# Mutating a minibinder against a bacterial AMMECR1 domain

The surface this binder covers, on a bacterial AMMECR1 domain-containing protein, is largely hydrophobic. Strands offer isoleucine, valine and phenylalanine, neighboring helices add leucine and alanine, and charged residues line the edges. The binder, a helical chain of 85 residues, lays its second helix across this surface. All structures here, and every gain, loss or tie, are computed rather than measured.

Target sequence: MRRERIDHAFCDTDELHRLVAPAFVTLTKNTQLRGCIGQLHPEQPLGELIARMACEAAFHDPRFPPLALEEAADIEVEISILTPLEPVGNSGEIHPGEDGLVVEGHGHKGLLLPQVAAKYRWDSSTFLAQTCHKAGLPKDAWKDPHVKIWKFQALVFSDNDFAEV

Starting binder: MVEKVKKVYPNFSDEQARDFITYNKVLIVAIKILLKNNKDIYEELKKNGLNFDEVLEKYVEKLYKAKKSGLKDYREEFDRARRNQ

Co-folded model of the target and the binder:
Amino acid sequence: MRRERIDHAFCDTDELHRLVAPAFVTLTKNTQLRGCIGQLHPEQPLGELIARMACEAAFHDPRFPPLALEEAADIEVEISILTPLEPVGNSGEIHPGEDGLVVEGHGHKGLLLPQVAAKYRWDSSTFLAQTCHKAGLPKDAWKDPHVKIWKFQALVFSDNDFAEV
Amino acid sequence: MVEKVKKVYPNFSDEQARDFITYNKVLIVAIKILLKNNKDIYEELKKNGLNFDEVLEKYVEKLYKAKKSGLKDYREEFDRARRNQ
Repeated sequence: MRRERIDHAFCDTDELHRLVAPAFVTLTKNTQLRGCIGQLHPEQPLGELIARMACEAAFHDPRFPPLALEEAADIEVEISILTPLEPVGNSGEIHPGEDGLVVEGHGHKGLLLPQVAAKYRWDSSTFLAQTCHKAGLPKDAWKDPHVKIWKFQALVFSDNDFAEV
Repeated sequence: MVEKVKKVYPNFSDEQARDFITYNKVLIVAIKILLKNNKDIYEELKKNGLNFDEVLEKYVEKLYKAKKSGLKDYREEFDRARRNQ
């Protein structure tokens, strides 16, 4: 009976409930950024994290006023679930469009998602420079051996993803 | 996308990867429905002291089950479940 298969899928949802991974929720309005909040080191399960990040992106992103009800029809939603961070030793290890970047140093930290580099067709050096700028560091800070660099990939889900499954 | 999911989570079966994809798509639908201007949802949350994320989590499971069972317009299930609260 289909109920038993639904119950089996519910048991798989229980495993998903226990999954902890870094995630970001991005809201765009008319192709423009409208909110984007996430966590790199969450302690809560993925579903709970995504729900909270959606709320934060909509109402508590300090770059934007709280989302007005009139705006909601124009909002597109994107979920990015990040792979574990991997240290980067040199710019040749970075594949723009596939990798995202985290830079950290001198009390500053910044992140750019893979789709950002793809959107602007950046090469690795430009991607590094822009991620440093995002962190509040000089654009050449990635050359400083005291600045830590990590890469990651993202599983990206969006409203108009027709290629899945 | 199943293959991309399994590269990130190699212990997932094909079915688990499909469930993961479905769950995240349901999350997107649920987020959009709750964000849309639909009858006092924001005022109801504020009035009853509920958080958006708590309401979202509550209904995602119902939408997930409806989507998994093949309902073509599982948004109607979400609206029905909301009204029955």

Each variant is built on the best design so far, called the template, and compared with it. Mutations are always in the binder.

## The second helix and its surroundings

The first variant has isoleucine in place of Asn24, a second-helix residue lying against the target's Phe157. Predicted binding is stronger, and this becomes the template. Ile24 keeps that contact and reaches the target's Ile79 and Ile81. A branched hydrocarbon probably suits these oily strands better than an amide, which is costly to bury without hydrogen-bond partners.

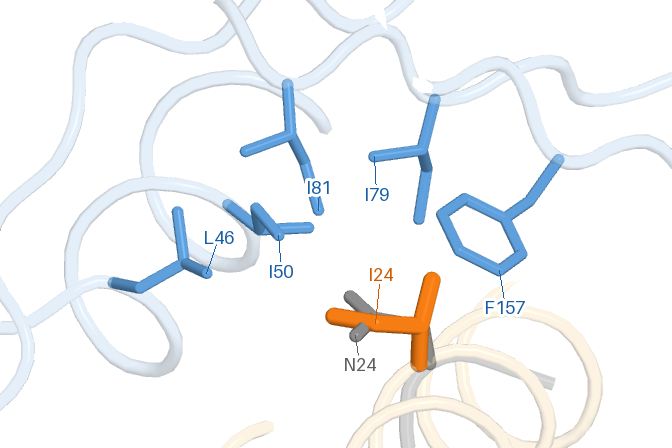
Isoleucine (orange) in place of Asn24 (gray), with target residues in blue, including Ile79, Ile81 and Phe157. Throughout, dashed lines are the polar contacts of just the one model drawn; the text counts only contacts that most of the models share.

Next come asparagine in place of Gln16, glutamate in place of Tyr23 and valine in place of Leu27. Gln16 has no lasting contact, Tyr23 touches the target's Leu16 and Gly47, and Leu27 its Ile50. Predicted binding weakens. The binder moves, Glu23 retains only Leu16, and Asn16 and Val27 merely graze the target. Shortening a hydrophobic contact or putting charge against leucine could be responsible.

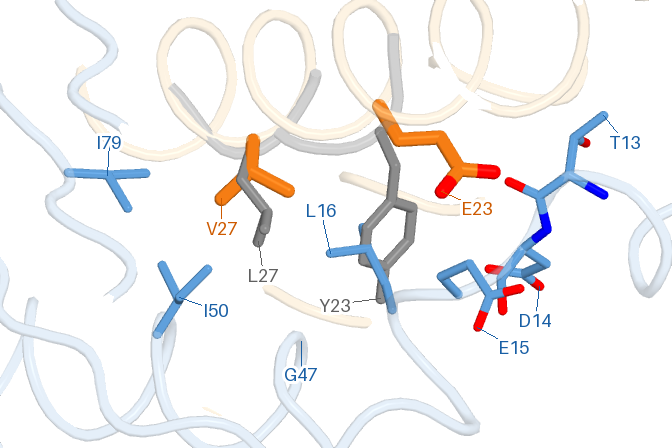
Glutamate in place of Tyr23 and valine in place of Leu27, with target Leu16, Gly47 and Ile50.

With leucine in place of Asn38, a loop residue clear of the target, the model finds binding about as likely. Leu38 meets the target's Phe59 and Leu69, but the binder's Lys36 loses its contacts with two alanines, perhaps cancelling any benefit.

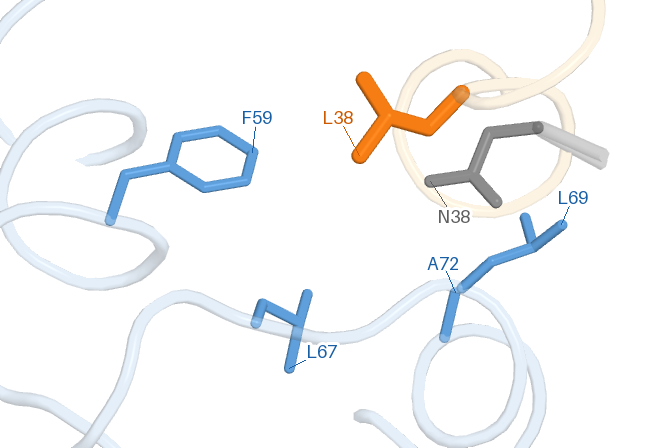
Leucine in place of Asn38, with target Phe59 and Leu69.

Another variant combines phenylalanine in place of Tyr23 with alanine in place of Leu56, which touches the target's Ala51 from the fourth helix. Predicted binding is essentially unchanged. Phe23 preserves tyrosine's contacts with target Leu16 and Gly47, suggesting the hydroxyl is dispensable, while Ala56 only brushes Ala51.

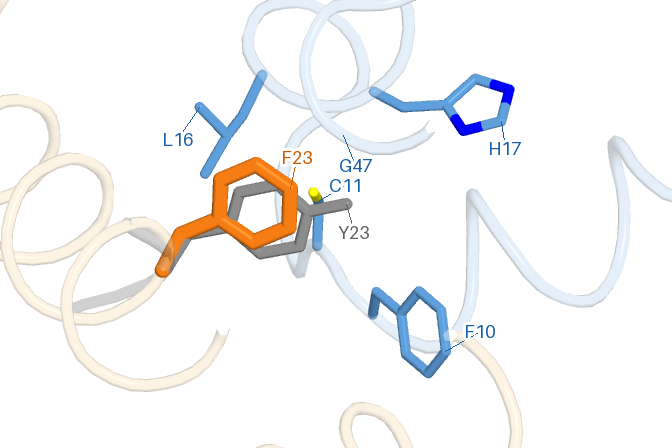
Phenylalanine in place of Tyr23, with target Leu16 and Gly47.

Aspartate in place of Ile21 is paired with glutamine in place of Leu35. The original second-helix residues contact the target's Phe157 and Leu67, respectively. By the model, this variant is far less likely to bind. Both replacements keep those neighbors, so they now present polar groups to hydrophobic side chains. Giving up water without gaining partners is the likely cost, though either mutation could dominate.

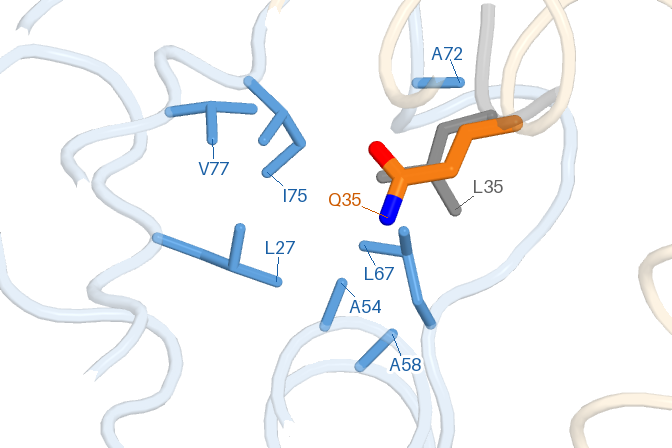
Glutamine in place of Leu35, with target Leu67, Ala72 and Val77.

## The fourth helix and the margins

In the fourth helix, glutamine in place of Glu61 accompanies tyrosine in place of Lys67. Glu61 hydrogen-bonds to the target's His17, while Lys67 makes no regular contact. Predicted binding holds level. The binder resettles, Gln61 loses the bond, and Tyr67 finds no partner, so that hydrogen bond seems unessential.

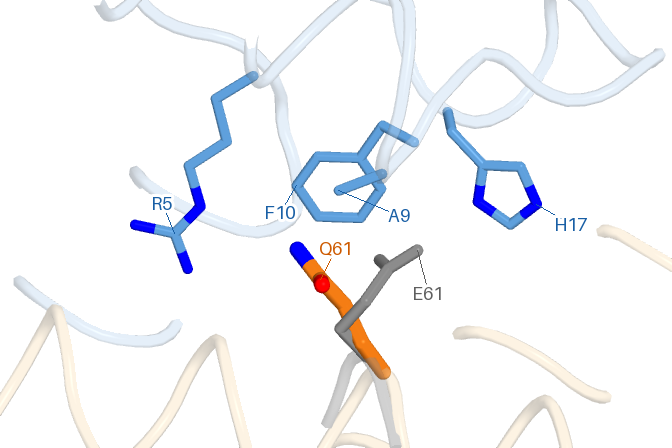
Glutamine in place of Glu61, with target Arg5, Ala9 and His17.

Methionine in place of Lys25, which rests against the target's Phe162, leaves predicted binding much the same. Met25 keeps the contact, which lysine's long hydrocarbon stem may already serve adequately.

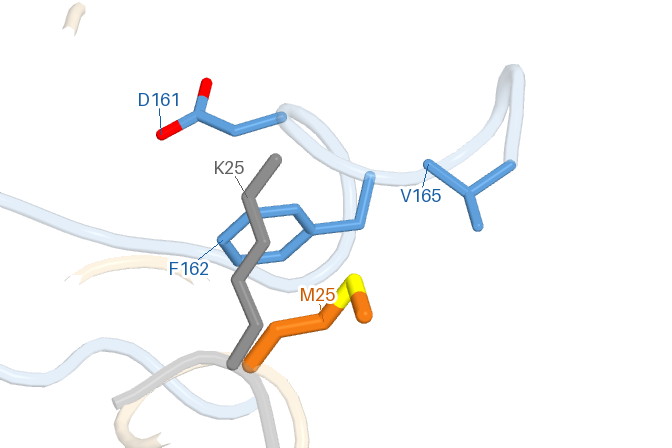
Methionine in place of Lys25, with target Asp161 and Phe162.

The next variant carries leucine in place of Val29, tyrosine in place of Phe52 and arginine in place of Lys68. Only Phe52 engages the target, at Ala54, Cys55 and Phe59. The model rates binding about equally likely. In an altered orientation, Leu29 reaches the target's Phe162 and Tyr52 moves to its His60, while Arg68 stays clear. The contacts appear to be traded evenly.

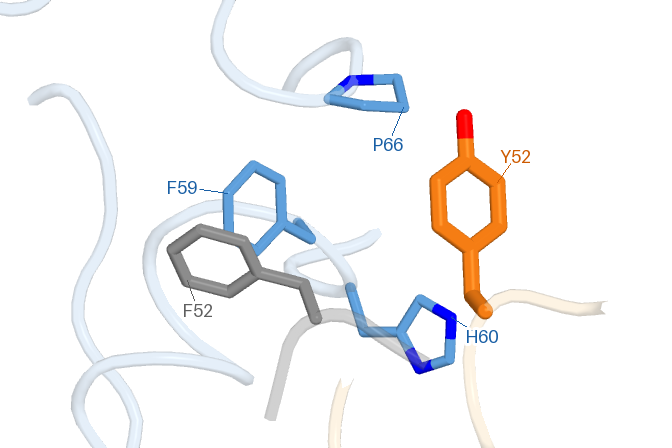
Tyrosine in place of Phe52, with target Phe59 and His60 and the old binder superimposed on the new pose.

Lysine in place of Tyr74 changes a fourth-helix position away from the interface. Predicted binding shows no real change. Although the binder moves, Lys74 also stays off the target, which probably explains the indifference.

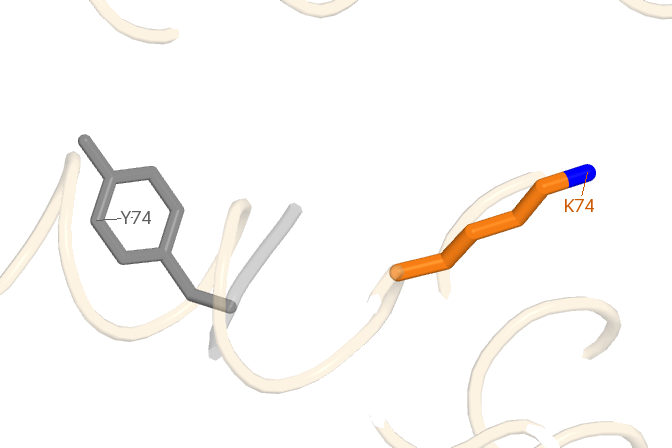
Lysine in place of Tyr74, with the old binder superimposed on the new pose and no target residue close enough to draw.

## Along the second helix and its neighbors

Asparagine in place of Tyr23 removes the ring lying against the target's Leu16 and Gly47. The variant is about as likely to bind, by the model. Asn23 keeps Leu16 and hydrogen-bonds to the target's Asp14, but the repositioned binder loses hydrophobic contacts from its Phe20 and Ile24. These effects may offset each other.

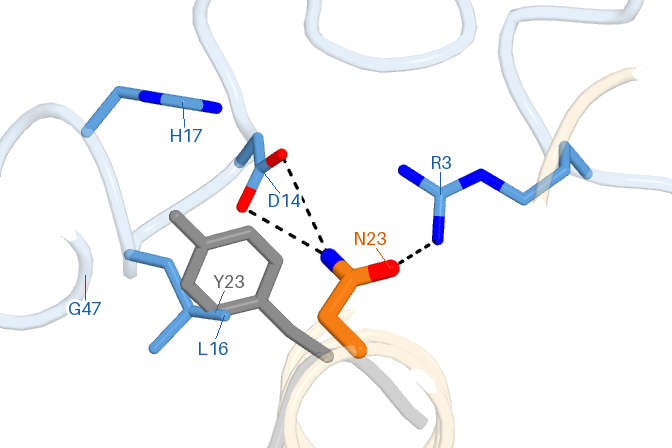
Asparagine in place of Tyr23, with target Asp14, Leu16 and Gly47.

Now take leucine in place of Lys25, tryptophan in place of Lys36 and methionine in place of Tyr42. On the target, Lys25 touches Phe162, Tyr42 touches Phe59 and Leu69, and Lys36 lies against Ala72 and Ala73 while hydrogen-bonding to the Ile75 backbone. Predicted binding stays comparable. Leu25 turns to the target's Asp161, Trp36 keeps the alanines without the bond, and Met42 disengages. These peripheral contacts seem to contribute little.

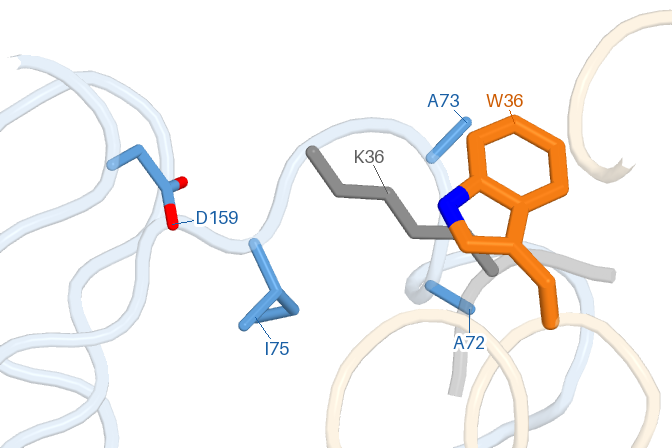
Tryptophan in place of Lys36, with target Ala72, Ala73 and Ile75.

Leucine in place of Ile24 comes with methionine in place of Val29 and isoleucine in place of Lys39. Ile24 sits against the target's Ile79, Ile81 and Phe157, Val29 is free, and Lys39 skims its Leu69. The model sees no clear difference in binding. The binder adjusts and Leu24 retains Ile81 and Phe157, while Met29 and Ile39 have no partners. Hydrophobic character at 24 may matter more than exact shape.

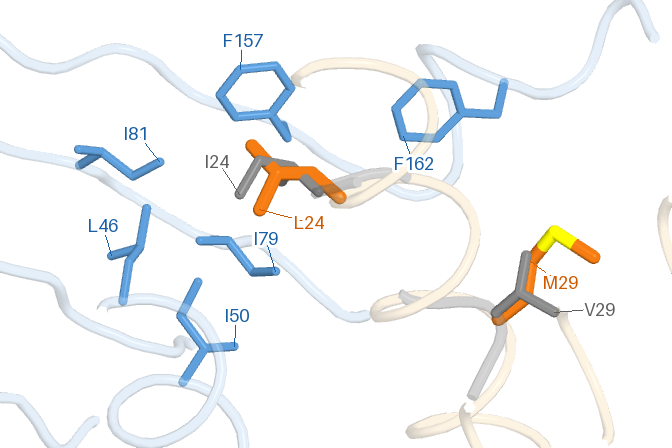
Leucine in place of Ile24 and methionine in place of Val29, with target Ile81, Phe157 and Phe162.

Isoleucine in place of Lys36 and proline in place of Phe52 alter the residues facing the target's Ala72 and Phe59, respectively. Predicted binding is far weaker. The binder shifts, Ile36 keeps only Ala72, and Pro52 leaves the target. Since the Trp36 variant tolerates losing lysine's hydrogen bond, suspicion falls on proline, which has no backbone NH and may distort the fourth helix. The pair does not isolate it, however.

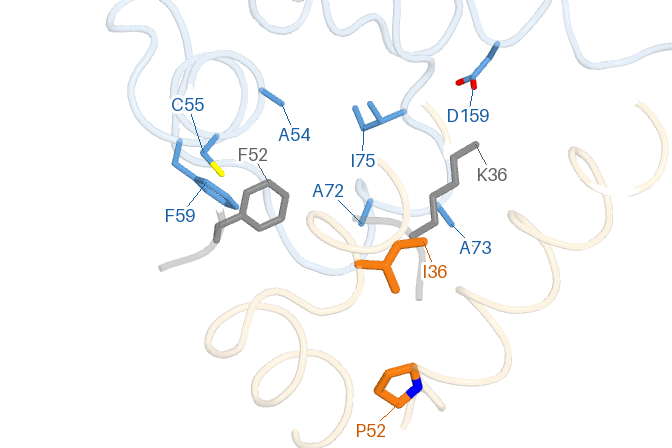
Isoleucine in place of Lys36 and proline in place of Phe52, with target Cys55, Phe59 and Ala72.

## Where the fourth helix meets the target's helices

Methionine in place of Leu56, the neighbor of the target's Ala51, makes little difference to predicted binding. Met56 keeps that contact as the binder moves. With alanine also tolerated, the position seems undemanding in this template.

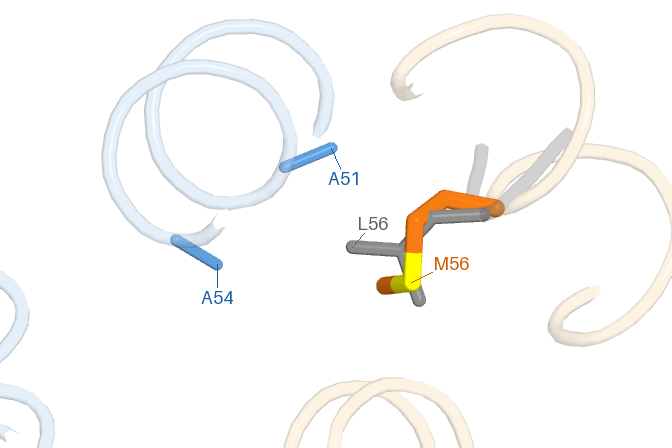
Methionine in place of Leu56, with target Ala51 and Ala54.

Asparagine in place of Tyr23 returns, together with tyrosine in place of Lys67. In the template, Tyr23 covers the target's Leu16 and Gly47, and Lys67 is unengaged. The model makes this variant more likely to bind, and it becomes the template. The binder reorients, and Asn23 and Tyr67 each hydrogen-bond to the target's Asp14 and touch its Leu16.

Asn23 alone gives no gain, nor does Tyr67 alongside Gln61, so the two appear to cooperate. The smaller residue at 23 may make room for the new ring, whose hydroxyl can then reach the carboxylate.

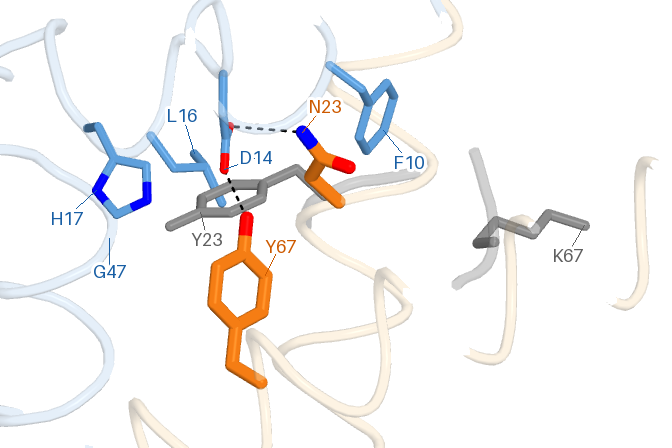
Asparagine in place of Tyr23 and tyrosine in place of Lys67, with target Asp14 and Leu16.

On this template come asparagine in place of Phe52, leucine in place of Gly70 and leucine in place of Arg82. Phe52 now contacts the target's Phe59 and His60, and the other two are off the interface. Predicted binding strengthens, and all three mutations are carried forward. Asn52 only grazes His60, neither leucine reaches the target, and the binder's Tyr64 gains the target's Ala51. These contacts do not readily explain the result. Replacing flexible glycine might steady the helix, but no single mutation can be credited.

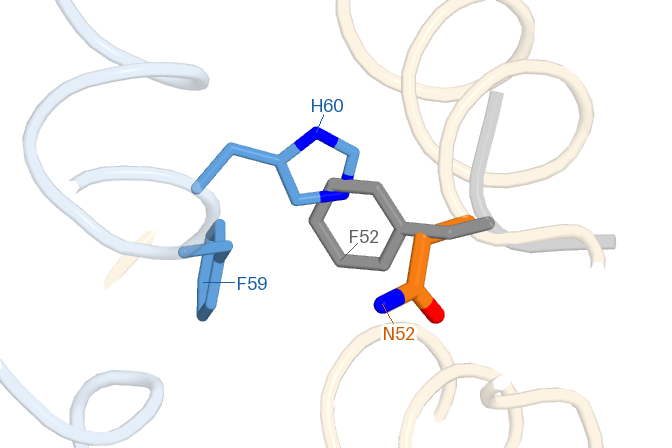
Asparagine in place of Phe52, with target Phe59 and His60.

Glutamate in place of Asp53, which lightly touches the target's His60, joins glutamine in place of Glu61 and lysine in place of Tyr74, both now out of contact. Predicted binding is about equal, so the template stands. Gln61 and Lys74 stay clear. Glu53 approaches the target's like-charged Glu56, a repulsion that water may soften.

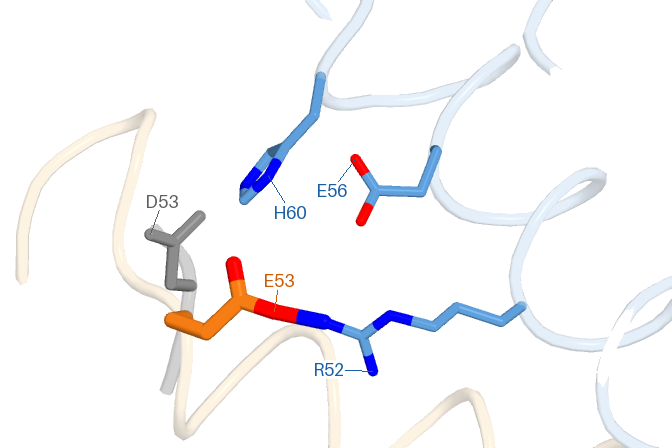
Glutamate in place of Asp53, with target Arg52, Glu56 and His60.

## What the target asks of a binder

The best design carries Asn23, Ile24, Asn52, Tyr67, Leu70 and Leu82. Its modelled interface is confident, and its predicted binding is far stronger than the starting binder's.

Final binder: MVEKVKKVYPNFSDEQARDFITNIKVLIVAIKILLKNNKDIYEELKKNGLNNDEVLEKYVEKLYKAYKSLLKDYREEFDRALRNQ

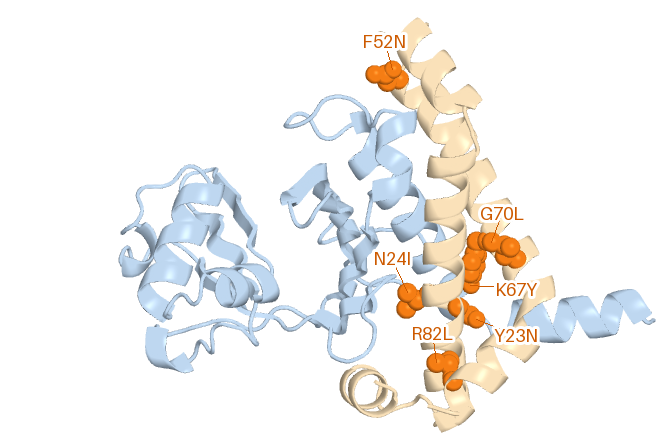
The final complex, with the target pale blue, the binder pale orange and side chains that differ from the start as orange spheres.

The predictions favor a hydrophobic stripe along the binder's second helix. Position 24 does well with isoleucine, and apparently leucine, near the target's Phe157. Ile21, Leu27 and Leu35 are best kept as sizeable hydrophobic residues facing the target's Phe157, Ile50 and Leu67, although each is changed only in combination. The binder's Phe20, Ile28 and Ile31 complete the stripe, and its Lys32 forms a salt bridge with the target's Asp159, but these remain untested.

At the edge, the model prefers a small hydrogen-bond donor at binder position 23 together with tyrosine at 67, both addressing the target's Asp14 and Leu16. Position 52 need not be aromatic in that arrangement. Extra hydrophobic residues at binder positions 25, 29 and 38 bring no evident predicted gain. The predictions argue against polar or charged substitutions at 21 and 35, against pairing glutamate at 23 with a shorter residue at 27, and probably against proline at 52 in the fourth helix.